# Nanobody variants against a RusA family endodeoxyribonuclease

The target is a RusA family crossover junction endodeoxyribonuclease from Burkholderiaceae.

Target sequence: MTARDMFSPSQTGLSQFIVLPLPPSVNTYWRKSPHGMYITQQGKDFRLQVAEIVAERQCLKFGTKRLFMAVRLCMRDKRASDLDNRMKALLDALEHAGVFDNDEQIDELTILRGPIVKGGECYVMISEREQ

Starting nanobody, numbered sequentially: QVQLVESGGGLVQAGGSLRLSCAASGFTISKRVAGWYRQAPGKEREFVAAISSSGVFSYYADSVKGRFTISRDNAKNTVYLQMNSLKPEDTAVYYCAVGRGGVINPRNEDAYWGQGTQVTVSS

This is the structural model for those sequences.
Amino acid sequence: MTARDMFSPSQTGLSQFIVLPLPPSVNTYWRKSPHGMYITQQGKDFRLQVAEIVAERQCLKFGTKRLFMAVRLCMRDKRASDLDNRMKALLDALEHAGVFDNDEQIDELTILRGPIVKGGECYVMISEREQ
Amino acid sequence: QVQLVESGGGLVQAGGSLRLSCAASGFTISKRVAGWYRQAPGKEREFVAAISSSGVFSYYADSVKGRFTISRDNAKNTVYLQMNSLKPEDTAVYYCAVGRGGVINPRNEDAYWGQGTQVTVSS
């Protein structure tokens, strides 16, 4: 009997813990041009890394459910870096990977700074809001 | 060959404490996310706590925050859950999980799962 056999999909309150690479800053994720906004190569690389993790690790996909999300950002060094500048990249990559359909689903978002980690890291907890 | 074995469950009075252990054999947990889930009868398996591979971060369900502490001892290949101020609503089978990578969720077939240990909290 696998762990899957012990869970009914009709139940609520599913939650998921994910370790991801440190998201790039929004200022390095998108690029302006005369023809609109474009994702940078650094942004494409991050998006791919997230998609690979989501697929390889069988991450839960929450569809249109209402969500809580907690994020802890571990910067790679002590240089000044705003926490919120990395959230657009993170949310875009998770949405693109299909973890949720739209970041408007997130009713509560908590962002915390973590200690310095070589190479940087990002810890994400995503939970169904109701029940 | 490859196993996670939970221990430390039992019957305890409300307000009491228990320490659960989850010993891994046949593989190393030091580079893997670990966590605890629990399941009461008639309910789905719910998240309790998770800890990063390095032990730098822990996350807790709101219902247990401030009362439970997840920890790990990579030298002993073991994950722990210290449960304080136990309440009757904490009564459940507690499952240890270790991810093959950086993800744990109740539907992850690639994660390693223990068979569970019963915790019963009487009033």

All structures and binding outcomes here are computed predictions, not measurements.

(1) P106V replaces a CDR3 proline that only grazes target Leu14, Ser15 and Leu60. The replacement loosens the predicted grip, and the starting design remains the baseline. No reliable pose emerges, but the proline may matter more for shaping the loop than for contact.

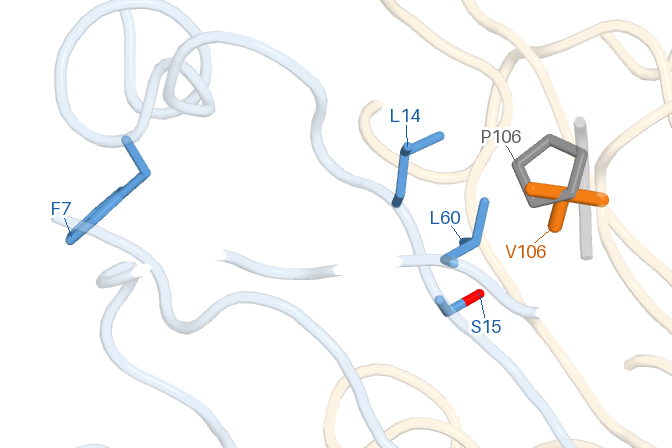
P106V with target Phe7, Leu14, Ser15 and Leu60, showing the old side chain in gray, the new one in orange and target residues in blue. In every panel, a dashed line is a polar contact in that particular model; the text follows the consensus of the predictions, so the two can differ.

(2) V33A and R107Y alter a CDR1 valine resting on target Phe17 and a CDR3 arginine lying against target Leu60. The pair is a predicted setback. The variant cannot be placed with confidence, and although either packing contact could be disturbed, the two effects cannot be separated.

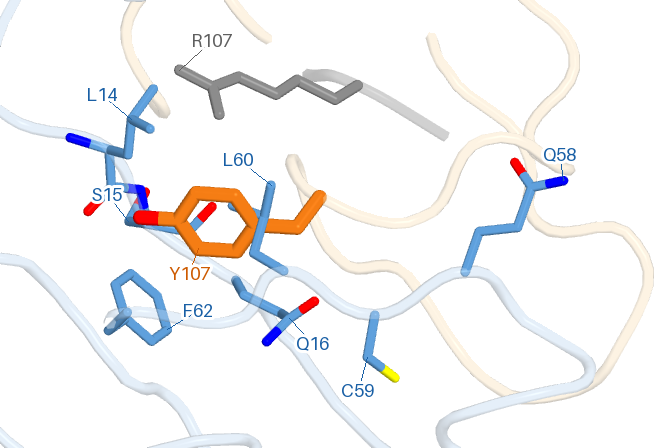
R107Y overlaid on the baseline pose, with nearby target residues including Leu14, Gln58 and Leu60.

(3) V56G removes a CDR2 side chain that touches target Pro115, while I104L changes a CDR3 residue whose backbone hydrogen-bonds to that of target Phe17. Binding is expected to rise sharply, and both replacements enter the baseline. Gly56 has no steady contact, Leu104 keeps the backbone bond, and binder Val103 leaves target Ile18. These contacts do not explain the gain, and neither replacement can be credited alone.

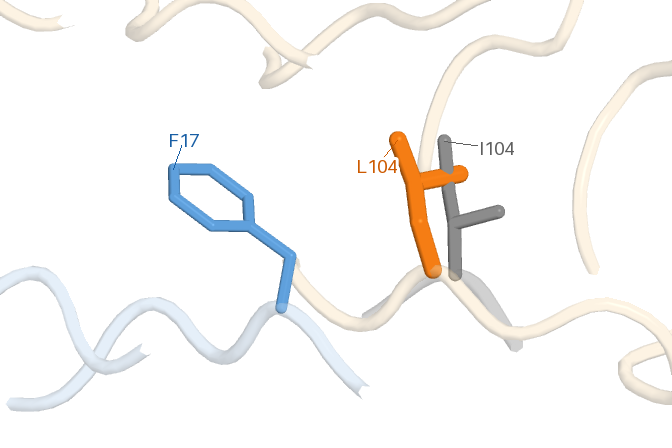
I104L with target Phe17.

(4) V33T and R107H replace the binder residues that meet target Phe17 and Leu60, respectively. The computed verdict is strongly destabilizing for binding. No dependable pose results. Threonine may be too polar beside the phenyl ring, or histidine too short to reproduce the arginine's packing.

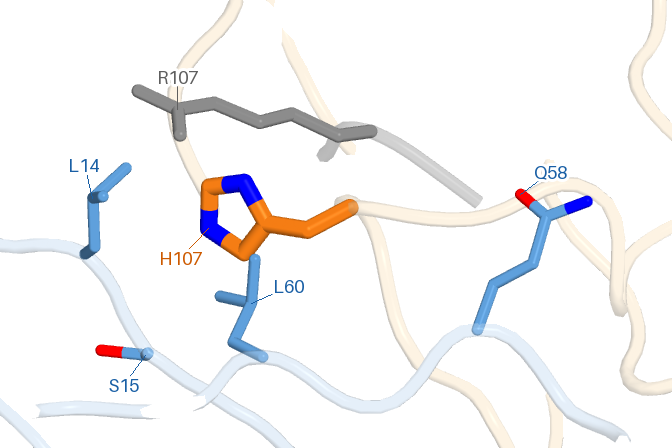
R107H overlaid on the baseline pose, with target Leu14, Ser15, Gln58 and Leu60.

(5) L104F puts an aromatic ring on the CDR3 residue paired with the backbone of target Phe17. Grafting it onto the baseline greatly weakens the predicted hold. Its placement is uncertain, but the ring may be too bulky to allow the strand pairing that both leucine and isoleucine support.

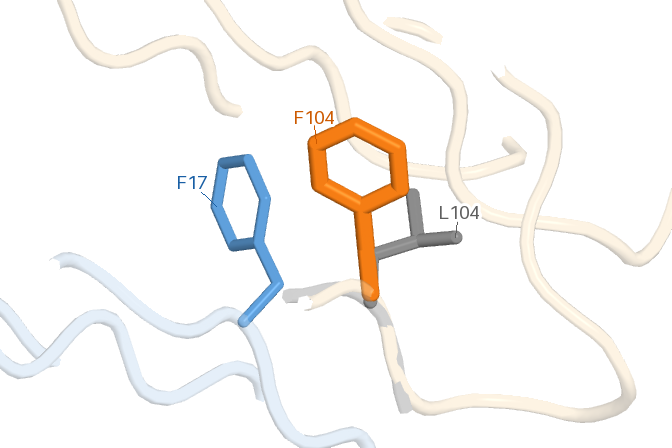
L104F with target Phe17.

(6) N108R replaces a CDR3 asparagine that hydrogen-bonds to the backbone of target Arg57. The prediction is a large setback, with no trustworthy pose. A long, positive side chain probably cannot reproduce that short-range bond, and target Arg57 may also repel it.

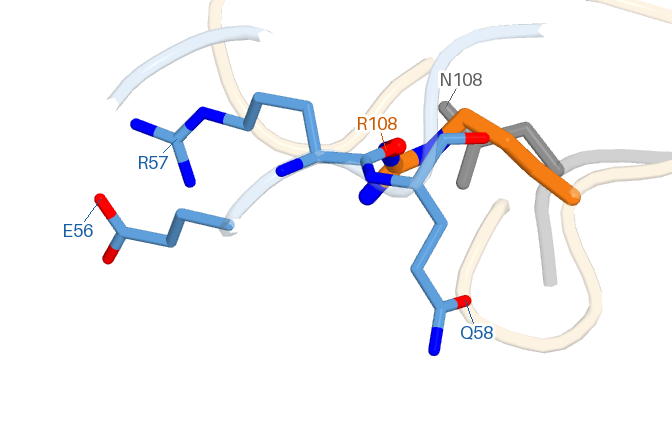
N108R with target Glu56, Arg57 and Gln58.

(7) E109S shortens a CDR3 residue whose backbone hydrogen-bonds to target Gln58. Binding is expected to rise, and the replacement joins the baseline. Ser109 retains that bond and also reaches Gln58 through its side chain. The small hydroxyl plausibly suits the target's amide, although the pose shifts too, so the gain may not be wholly local.

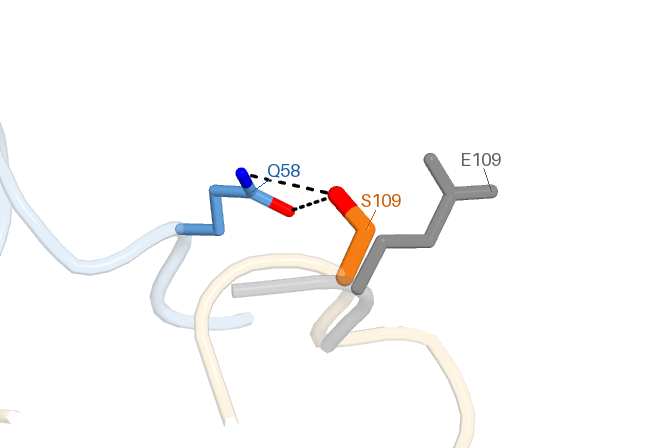
E109S with target Gln58.

(8) N105A and N108T replace two CDR3 asparagines. Asn105 hydrogen-bonds to target Gln16 and the Gln58 backbone while nestling against Gln16 and Leu60, and Asn108 bonds to the target's Arg57 backbone. The pair is modelled as strongly destabilizing for binding and yields no reliable pose. Loss of the amide hydrogen bonds is a likely cause, with each position's share unknown.

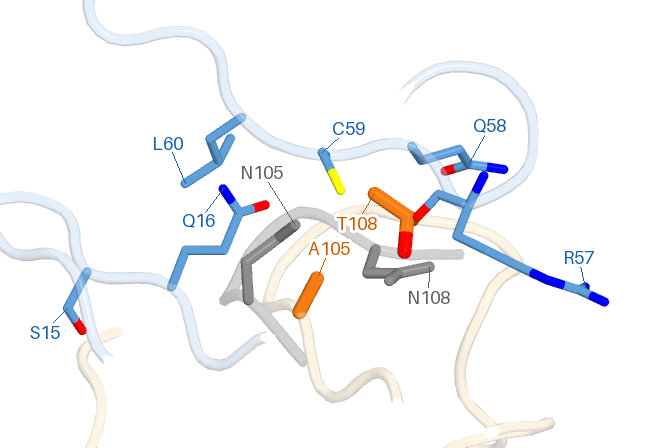
N105A and N108T overlaid on the baseline pose, with target residues including Gln16, Arg57, Gln58 and Leu60.

(9) G99A adds a methyl group at a CDR3 position with no persistent target contact. It improves the predicted grip and is carried into the baseline. Ala99 likewise makes no steady contact, and binder Phe57 loses its packing against target Cys74. The contacts offer no explanation, though alanine may restrict the loop to a more useful shape.

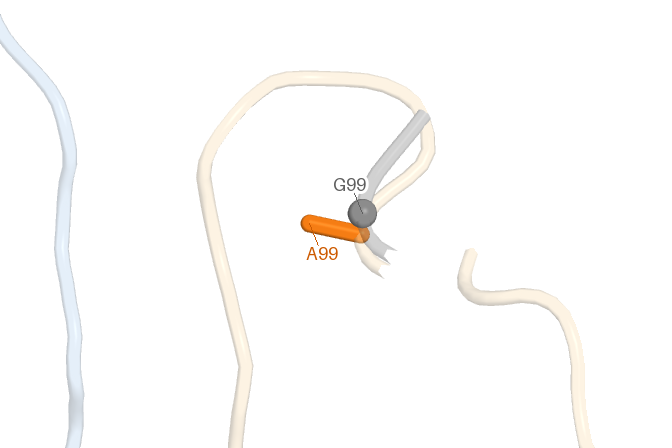
G99A, with no target residue near enough to be drawn.

(10) F57H and Y59R replace two CDR2 aromatics: Phe57 lies against target Phe17 and Arg72, and Tyr59 against target Phe68 and Met125. The result is a major predicted setback. The new contacts are uncertain, but more polar side chains probably suit this largely hydrophobic strand surface poorly.

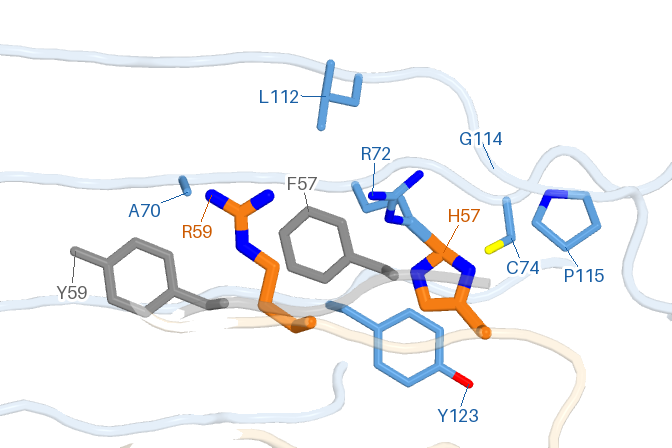
F57H and Y59R with target residues including Ala70, Arg72, Cys74 and Tyr123.

(11) G101Q and G102S add side chains in CDR3, where Gly101 brushes target Arg57 and Gly102 pairs with the backbone of target Val19. Binding is expected to hold about level, and the baseline is kept. Gln101 lies against Arg57 and bonds to it through its own backbone. Ser102 preserves the pairing, packs against Val19 and adds hydrogen bonds to Arg57 and the Val19 backbone. Binder Asp110, however, loses its salt bridge to Arg57, so gains and losses may cancel.

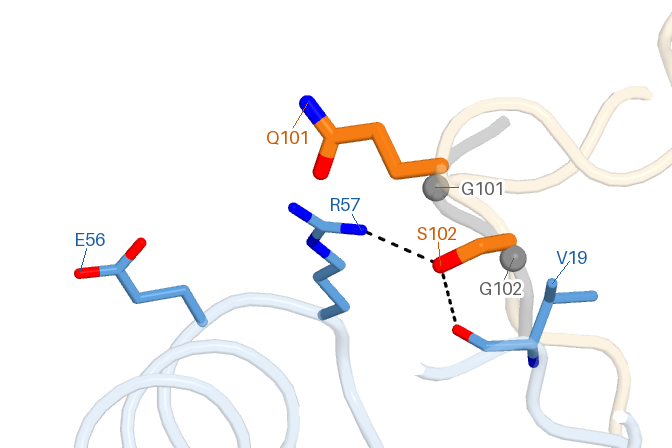
G101Q and G102S with target Val19, Glu56 and Arg57.

(12) V33A trims the CDR1 contact with target Phe17, and D110Y replaces the CDR3 salt-bridge partner of target Arg57. The computed effect on binding is severely destabilizing, and the pose is unresolved. Every variant altering Val33 fares worse, which suggests that its packing matters, but none changes it alone.

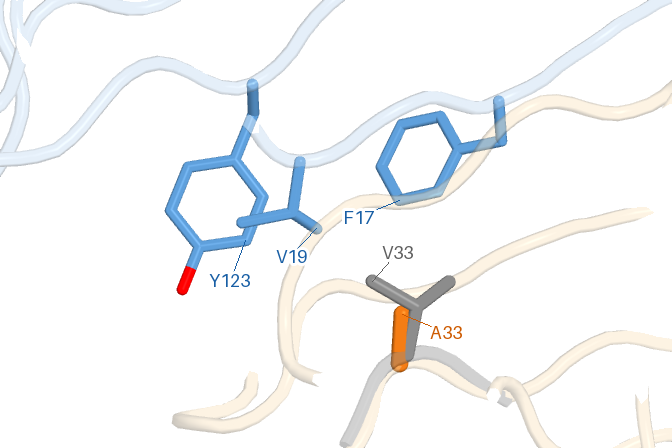
V33A overlaid on the baseline pose, with target Phe17, Val19 and Tyr123.

(13) Y59R, now by itself, replaces the CDR2 ring that covers target Phe68 and Met125. It loosens the predicted grip considerably. Arg59 still touches Met125 but not Phe68, and binder Arg107 loses contact with target Leu14. This patch appears to prefer an aromatic ring to a charge, and the replacement could by itself account for variant 10.

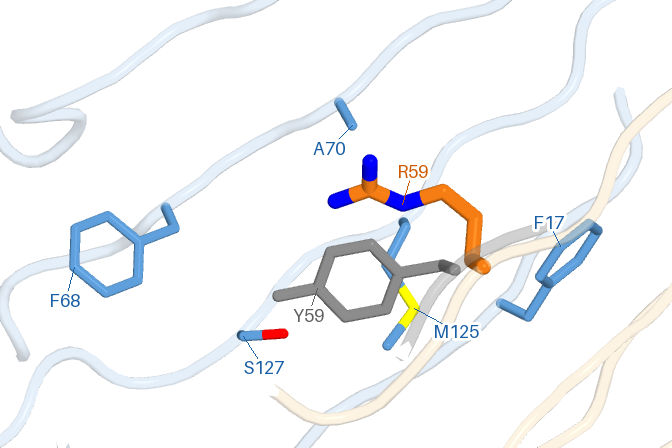
Y59R with target Phe17, Phe68, Ala70, Met125 and Ser127.

(14) R107G removes the CDR3 side chain lying across target Leu14 and Leu60. This is a large predicted setback, and no convincing pose is found. The arginine's aliphatic stem probably supplies packing that glycine cannot, and glycine may also slacken the loop.

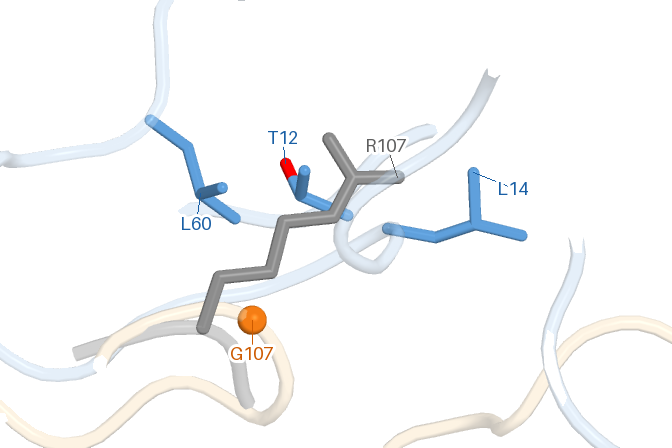
R107G with target Thr12, Leu14 and Leu60.

(15) D110F exchanges the CDR3 aspartate salt-bridged to target Arg57 for a phenylalanine. Expected binding stays about the same, and the baseline stands. Phe110 settles against target Gln58, the backbone of binder Gly101 bonds to Arg57, and binder Asn108 bonds to the Gln58 backbone. These contacts may offset the lost bridge. Tolerance of a ring here also casts suspicion on V33A in variant 12, without proving it responsible.

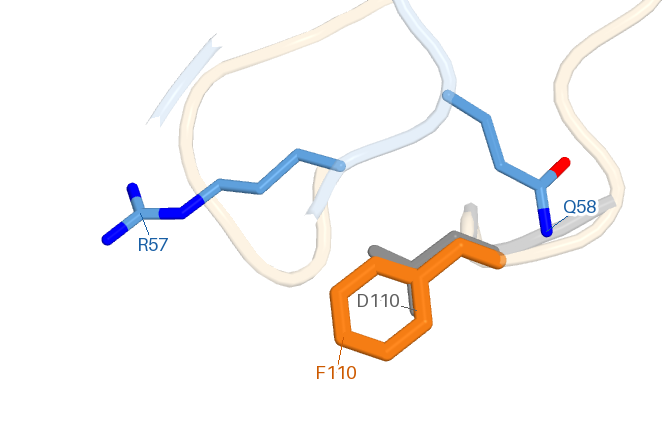
D110F with target Arg57 and Gln58.

(16) Y59R and G102L change the CDR2 tyrosine on target Phe68 and Met125 and the CDR3 glycine paired with target Val19. The combination is predicted to destabilize binding strongly, leaving no dependable pose. Because Y59R alone causes a large loss, the effect of Leu102 remains unknown.

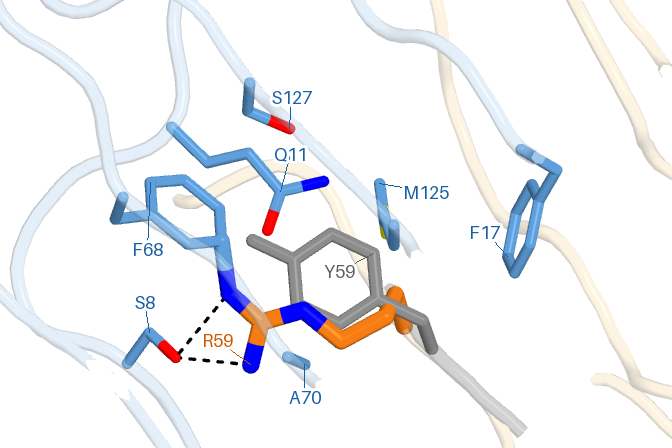
Y59R with target residues including Phe17, Phe68 and Met125.

The best design is variant 9, which carries V56G, G99A, I104L and E109S. It is predicted to bind far better than the starting nanobody, with moderate confidence in the modelled interface.

Final sequence: QVQLVESGGGLVQAGGSLRLSCAASGFTISKRVAGWYRQAPGKEREFVAAISSSGGFSYYADSVKGRFTISRDNAKNTVYLQMNSLKPEDTAVYYCAVARGGVLNPRNSDAYWGQGTQVTVSS

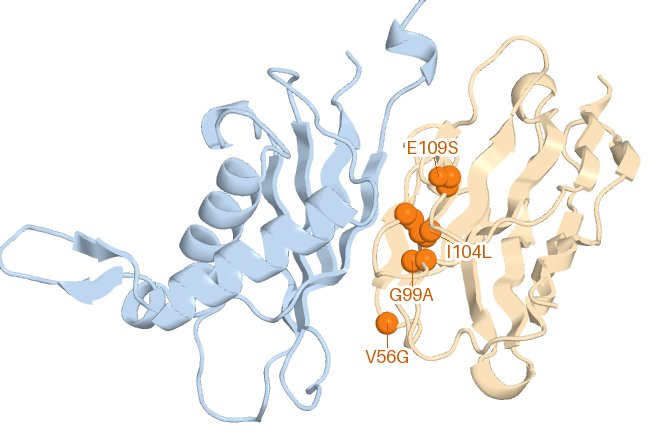
The final complex, with the target in pale blue, the binder in pale orange and the side chains that differ from the start as orange spheres.

The predictions favor a binder whose CDR3 pairs, through the backbone at positions 102 and 104, with the target strand at Val19 and Phe17. Position 104 suits an aliphatic side chain, with leucine doing best in the company of Gly56. Hydrophobic and aromatic binder residues, notably Tyr59 and probably Val33 and Phe57, cover target Phe17, Phe68 and Met125. Along the target loop from Arg57 to Leu60, the predictions favor short hydrogen-bonding residues (Asn108, Ser109 and probably Asn105) and the long stem of Arg107. Binder Pro106 and Ala99 may help by shaping CDR3.

The predictions argue against arginine at binder position 59 or 108, phenylalanine at 104, valine at 106 and glycine at 107, and more tentatively against a smaller or polar residue at 33. Gln101 with Ser102 is tolerated, as is Phe110, but their new contacts bring no clear gain in predicted binding.